# Reshaping a minibinder against a nucleotidyl transferase domain

The target is a polymerase nucleotidyl transferase domain-containing protein from Thermoproteaceae.

Target sequence: MVNYDYLIEDARRRQDVFRNLDRYLRIIKEVVKSIDPNAEVYLFGSVAENRYALSSDIDVLVITNVDPGIILERLWKAGIEPPFEIHVRTPDKLTYYERFSKLIKV

Starting binder, 67 residues: DDRIKIIEKLAAKVGDKEIKELIKKILKKKEALSPEIMRKLFMIIMFYLEGDINSEEARKKLEALLN

The two are predicted to dock like this:
């Protein structure tokens, strides 16, 4: 049986994120840069292409040599949850992402 | 097209036979390989190889691309 309270809470969270996307992206950048000042943060996927719905994921690419677990834990503690989908990759992977997707630097 | 070559290079690193076979099926549908499908395929393979998703999650996502 589906818990309707969970679905309502999920929808409210998604709505808040999409309405306040710039604020959340600033939080992501600030957290990531506090760990690695040289890290780069990019928005990509359907949101970057302006083809999204409330059910869409928000794809974010973090380019850093720092262990992904450290980045993900700090982002989670800062309130970065679904619909955000965080890709933490080393710099050598950036060119792969550039070949497949439009990247908007945050 | 170097995007297909990148996908093939990443696919070669996949150890799971079911996942690898699904990737091959998608690549065989070359007339259906739009830039969007190639991007989605790349993302799924990258997520799987980096440990962001498990085999069950990867399989479901790849099956959705076949349809």

The target's site combines a helical stretch (Lys93, Tyr96, Tyr97, Arg99, Phe100), strand residues including His87 and Arg89, and loop residues including Phe44 and Arg51. The binder meets it with helix 1, helix 3 and a loop. All structures and outcomes here come from prediction, not experiment.

Each candidate carries substitutions in the binder and is compared with the working design, the best so far.

## The charged edges

Q: What do p.Lys9Ala in helix 1 and p.Asp52Leu in the loop do together?

A: The candidate ranks far worse and has no reliable docked structure. Binder Lys9 only grazes target Tyr96, whereas Asp52 forms a salt bridge with target Arg89 that leucine cannot make. That loss is a plausible cause, though the pair does not isolate it.

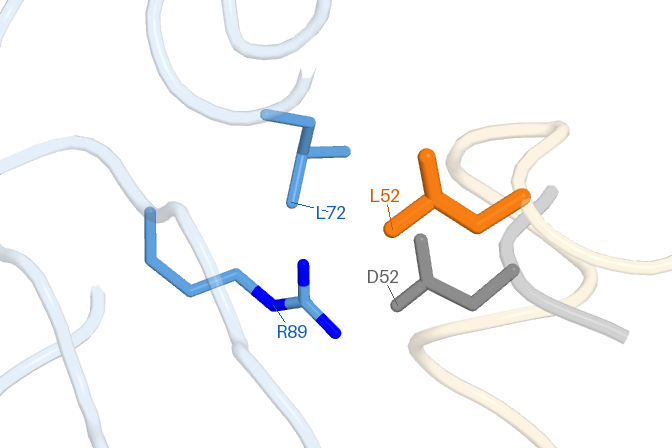
The p.Asp52Leu substitution near target Leu72 and Arg89, with the old side chain gray, the new orange and target residues blue. Each close-up shows one of several predicted models, with close polar atoms joined by dashes; the text goes by what most predictions agree on, which may be fewer bonds.

Q: What about p.Asp2Glu, near the start of helix 1?

A: It ranks better and enters the working design. Glutamate keeps the salt bridge with target Arg99 and also packs against it, presumably through its extra methylene. Binder Arg3 no longer holds its positive charge close to Arg99, which may contribute.

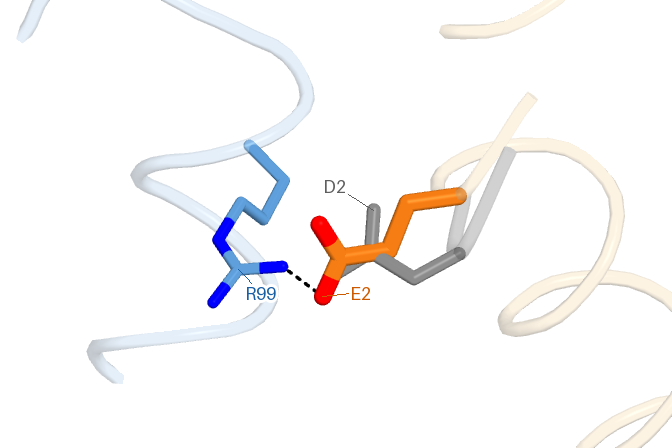
The p.Asp2Glu substitution beside target Arg99.

Q: How does p.Asp52His fare alone?

A: It is expected to hurt badly, leaving the binder's placement uncertain. Histidine is polar but cannot supply the negative charge that pairs with target Arg89. Both replacements of Asp52 remove that charge, suggesting that it anchors the loop.

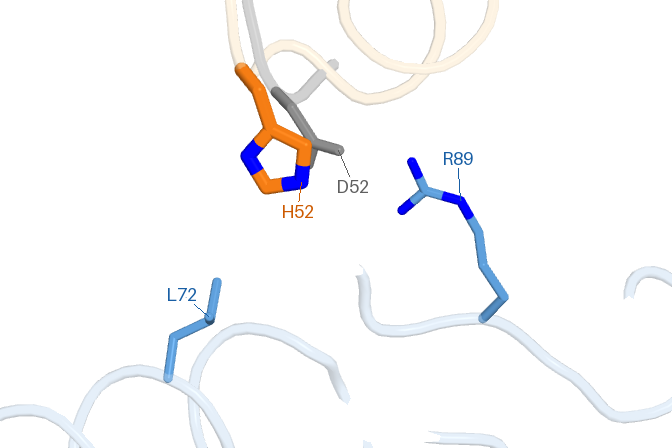
The p.Asp52His substitution near target Leu72 and Arg89.

## Helix 3 and its neighbours

Q: What follows from combining p.Met43Gln and p.Met46Phe?

A: Binding is predicted to weaken sharply, and no dependable complex emerges. In the working design, Met43 rests on target Phe44 and His87, and Met46 on Lys93. Glutamine adds polarity and phenylalanine adds rigid bulk; either could spoil the fit of these flexible, nonpolar side chains.

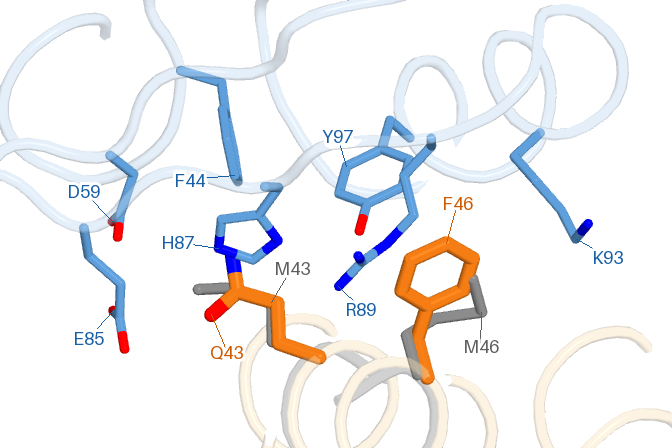
The p.Met43Gln and p.Met46Phe substitutions, overlaid on the earlier design's pose, near target Phe44, His87, Lys93 and Tyr97.

Q: And changing two phenylalanines, with p.Phe42His and p.Phe47Ala?

A: This pair ranks worse. His42 still meets target Tyr96, Tyr97 and Phe100, but offers those rings a more polar partner. Ala47 gives up phenylalanine's packing on target Glu85 and His87 and merely brushes Arg89. Either change could be responsible.

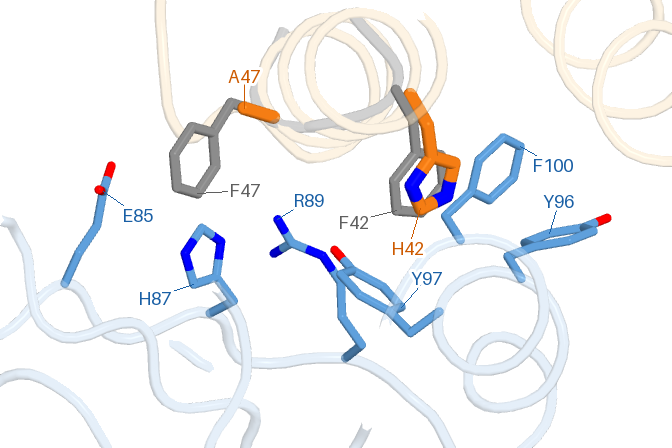
The p.Phe42His and p.Phe47Ala substitutions near target Glu85, His87, Arg89, Tyr96, Tyr97 and Phe100.

Q: What happens with p.Glu50Asp, at the end of helix 3?

A: The ranking falls steeply, with no trustworthy binding arrangement. Glu50 lies against target Arg89 and forms a salt bridge with Lys93. Aspartate has the same charge, so its shorter reach, or its lower helix preference, probably matters.

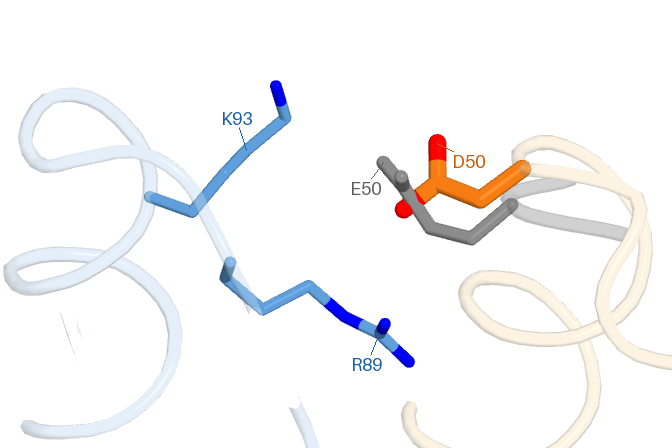
The p.Glu50Asp substitution beside target Arg89 and Lys93.

Q: What comes of p.Ile7Thr in helix 1 with p.Glu36Asp in helix 3?

A: Together they are expected to hurt. Ile7 packs against target Phe100, which the smaller, polar threonine hardly reaches. Position 36 loses only a glancing contact with target Arg51. Position 7 is the likelier cause, although helix 3 also rearranges its contacts.

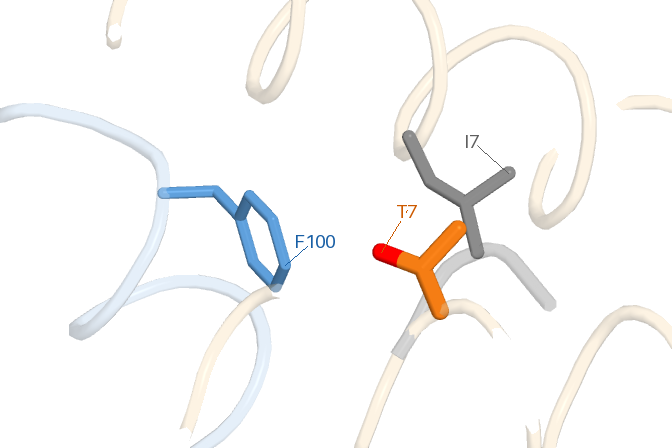
The p.Ile7Thr substitution beside target Phe100.

Q: How does p.Arg39Leu in helix 3 compare?

A: It is predicted to strengthen binding and is carried forward. Arg39 touches target Gly45 and Phe100 but places a positive charge near Arg51. Leucine keeps the Phe100 contact and trades Gly45 for Ser101. Relief of repulsion and nonpolar packing could both explain the gain.

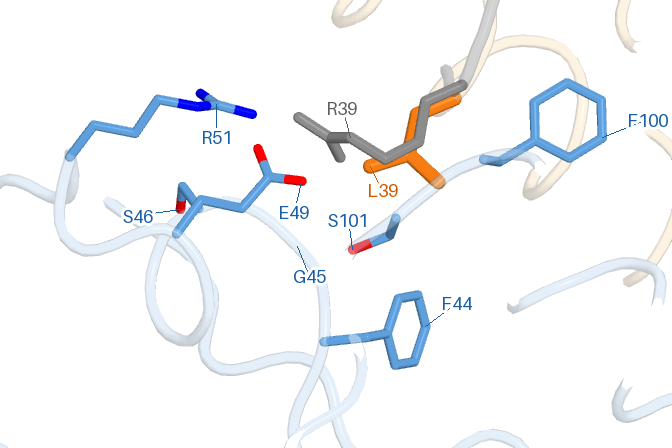
The p.Arg39Leu substitution near target Gly45, Arg51, Phe100 and Ser101.

Q: What is the result of p.Asp1Ser with p.Met43Phe?

A: The candidate ranks much worse and cannot be placed with confidence. Asp1, at the binder's tip, has no stable target contact, so suspicion falls on position 43. A rigid ring may not fit against target Phe44 and His87 as methionine does.

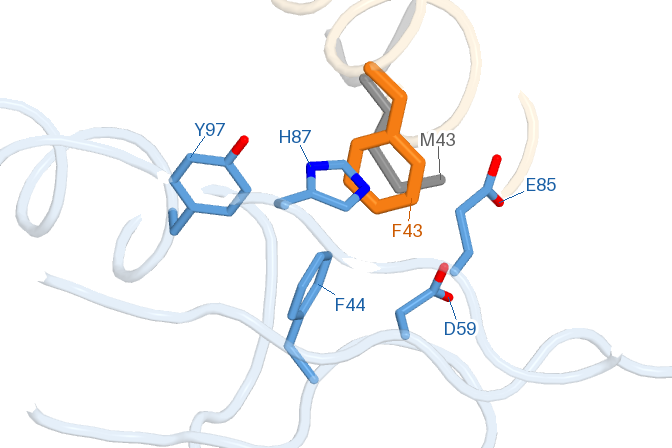
The p.Met43Phe substitution near target Phe44, Asp59, Glu85, His87 and Tyr97.

## Around Tyr96 and Phe100

Q: What do p.Ile7Leu and p.Leu10Phe bring to helix 1?

A: They are expected to help, and the working design takes both. Position 7 stays on target Phe100 and position 10 on Tyr96, while binder Lys9 gains a hydrogen bond to Tyr96. Leucine suits helices and phenylalanine offers a broad ring surface, but their contributions cannot be separated.

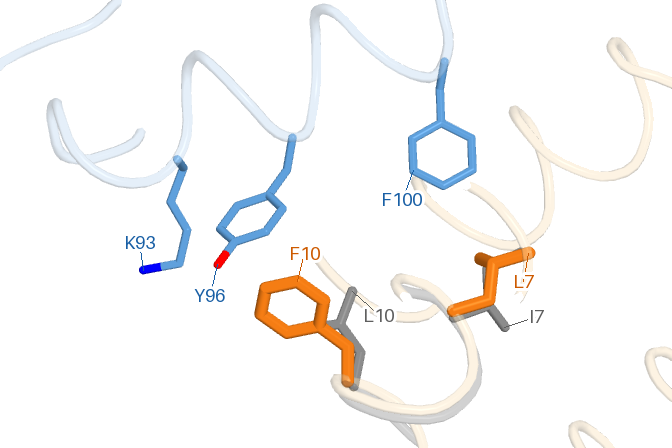
The p.Leu10Phe and p.Ile7Leu substitutions near target Lys93, Tyr96 and Phe100.

Q: What about p.Ala12Gly in helix 1 with p.Lys40Arg in helix 3?

A: The ranking is essentially unchanged, so neither is kept. Neither position touches the target consistently, before or after, which probably explains the tolerance.

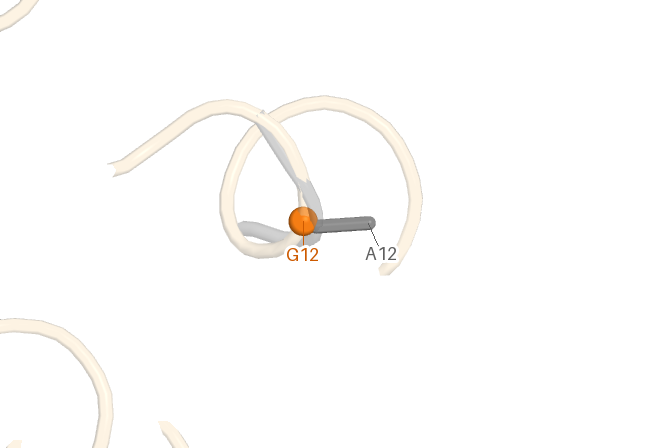
The p.Ala12Gly substitution, with no target residue close enough to draw.

Q: What does a larger ring do, as in p.Phe10Trp?

A: It is predicted to weaken binding. Tryptophan retains the contact with target Tyr96 and adds Lys93, so lost contacts do not explain the result. Its bulk may simply fit less comfortably.

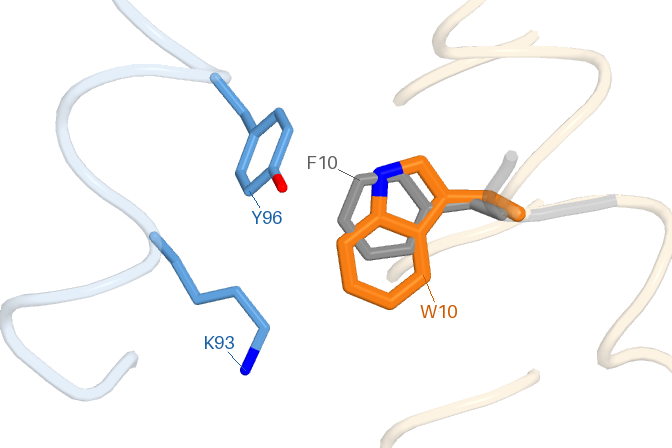
The p.Phe10Trp substitution beside target Lys93 and Tyr96.

Q: And p.Met38Lys in helix 3?

A: It ranks about level, and methionine stays. Both residues lie against target Phe100. Lysine's hydrocarbon stem can plausibly stand in for methionine while its charged tip stays in water.

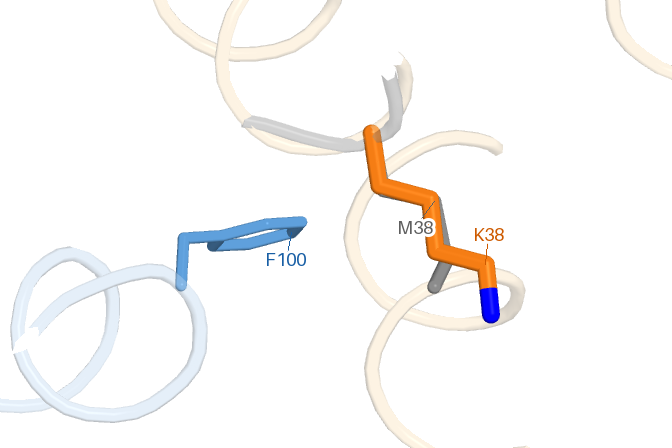
The p.Met38Lys substitution beside target Phe100.

## Across both helices

Q: What happens when p.Lys9Pro accompanies p.Glu50Asp?

A: The pair is expected to hurt severely, and no convincing complex forms. Proline cannot make Lys9's hydrogen bond to target Tyr96 and tends to break helices. Yet shortening Glu50, the partner of target Arg89 and Lys93, already causes such a drop alone, so proline's share is unknown.

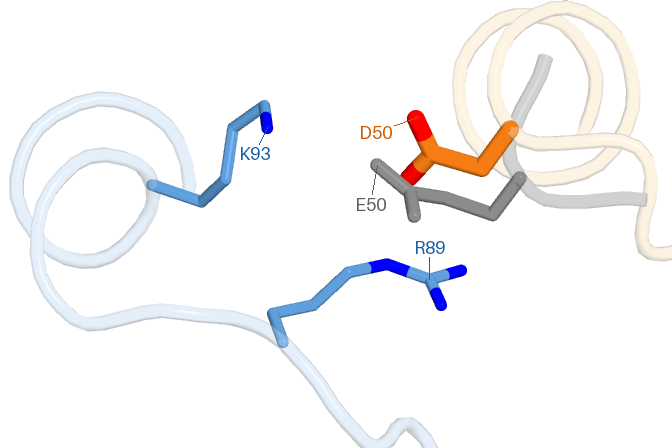
The p.Glu50Asp substitution near target Arg89 and Lys93.

Q: How do p.Leu7Ala and p.Lys9Arg fare?

A: They rank far worse. Arg9 preserves the hydrogen bond to target Tyr96, whereas Ala7 nearly loses touch with Phe100. Together with the threonine candidate, this suggests that position 7 needs a sizeable hydrophobic side chain, though neither candidate changes it alone.

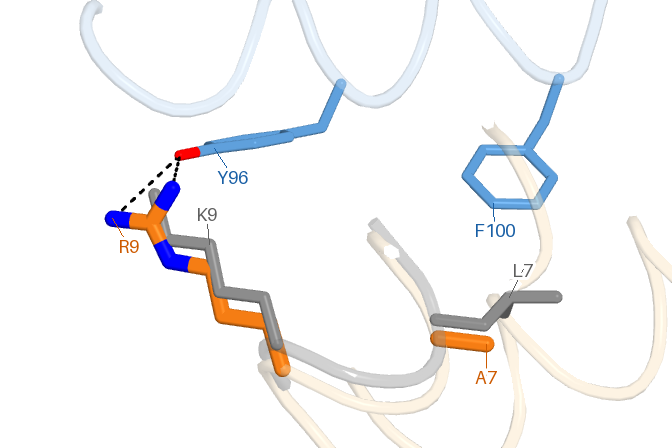
The p.Lys9Arg and p.Leu7Ala substitutions beside target Tyr96 and Phe100.

Q: What follows from p.Ser34Thr in a loop with p.Phe47Asp in helix 3?

A: Binding is predicted to strengthen, and both are kept. Position 34 makes no lasting target contact either way. Asp47 exchanges packing on target Glu85 and His87 for a hydrogen bond to His87 and a salt bridge with Arg89. These polar bonds, which alanine could not offer, probably drive the gain, though the substitution is not tested alone.

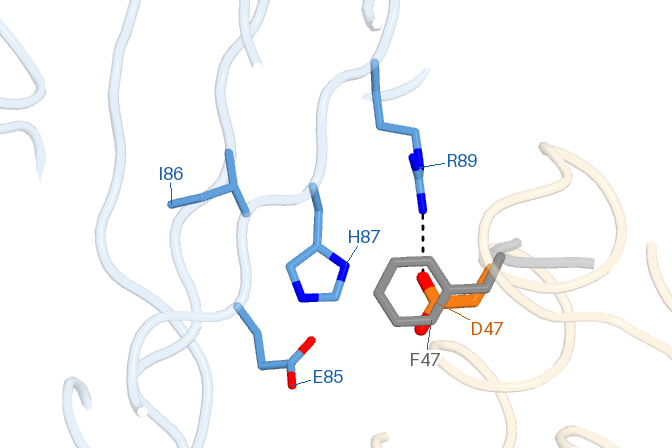
The p.Phe47Asp substitution near target Glu85, Ile86, His87 and Arg89.

## The whole interface

That last candidate is the best overall. It carries p.Asp2Glu, p.Ile7Leu, p.Leu10Phe, p.Ser34Thr, p.Arg39Leu and p.Phe47Asp, ranks far better than the start, and has a confidently predicted interface.

Final binder: DERIKILEKFAAKVGDKEIKELIKKILKKKEALTPEIMLKLFMIIMDYLEGDINSEEARKKLEALLN

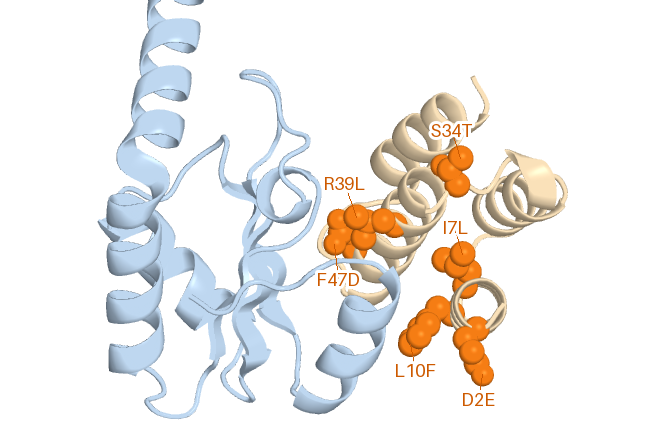
The final complex, with the target pale blue, the binder pale orange and side chains that differ from the start as orange spheres.

The predictions favor a hydrophobic cover over target Tyr96, Tyr97 and Phe100, supplied by binder Ile6, Leu7, Phe10, Leu39, Phe42 and Met46, with Met43 on target Phe44. Binder Lys9 adds a hydrogen bond to Tyr96, and position 38 accepts methionine or lysine.

At the edges they favor acids: Asp47 and Asp52 form salt bridges with target Arg89, while Glu50 packs against Arg89 and Glu2 against Arg99. The earlier salt bridges of these two glutamates are absent from the final model.

The predictions argue against removing the charge at binder position 52, shortening Glu50, putting tryptophan at 10 or arginine at 39. Less certainly, because the evidence comes from paired substitutions, they discourage small residues at 7 and replacing Met43 with glutamine or phenylalanine.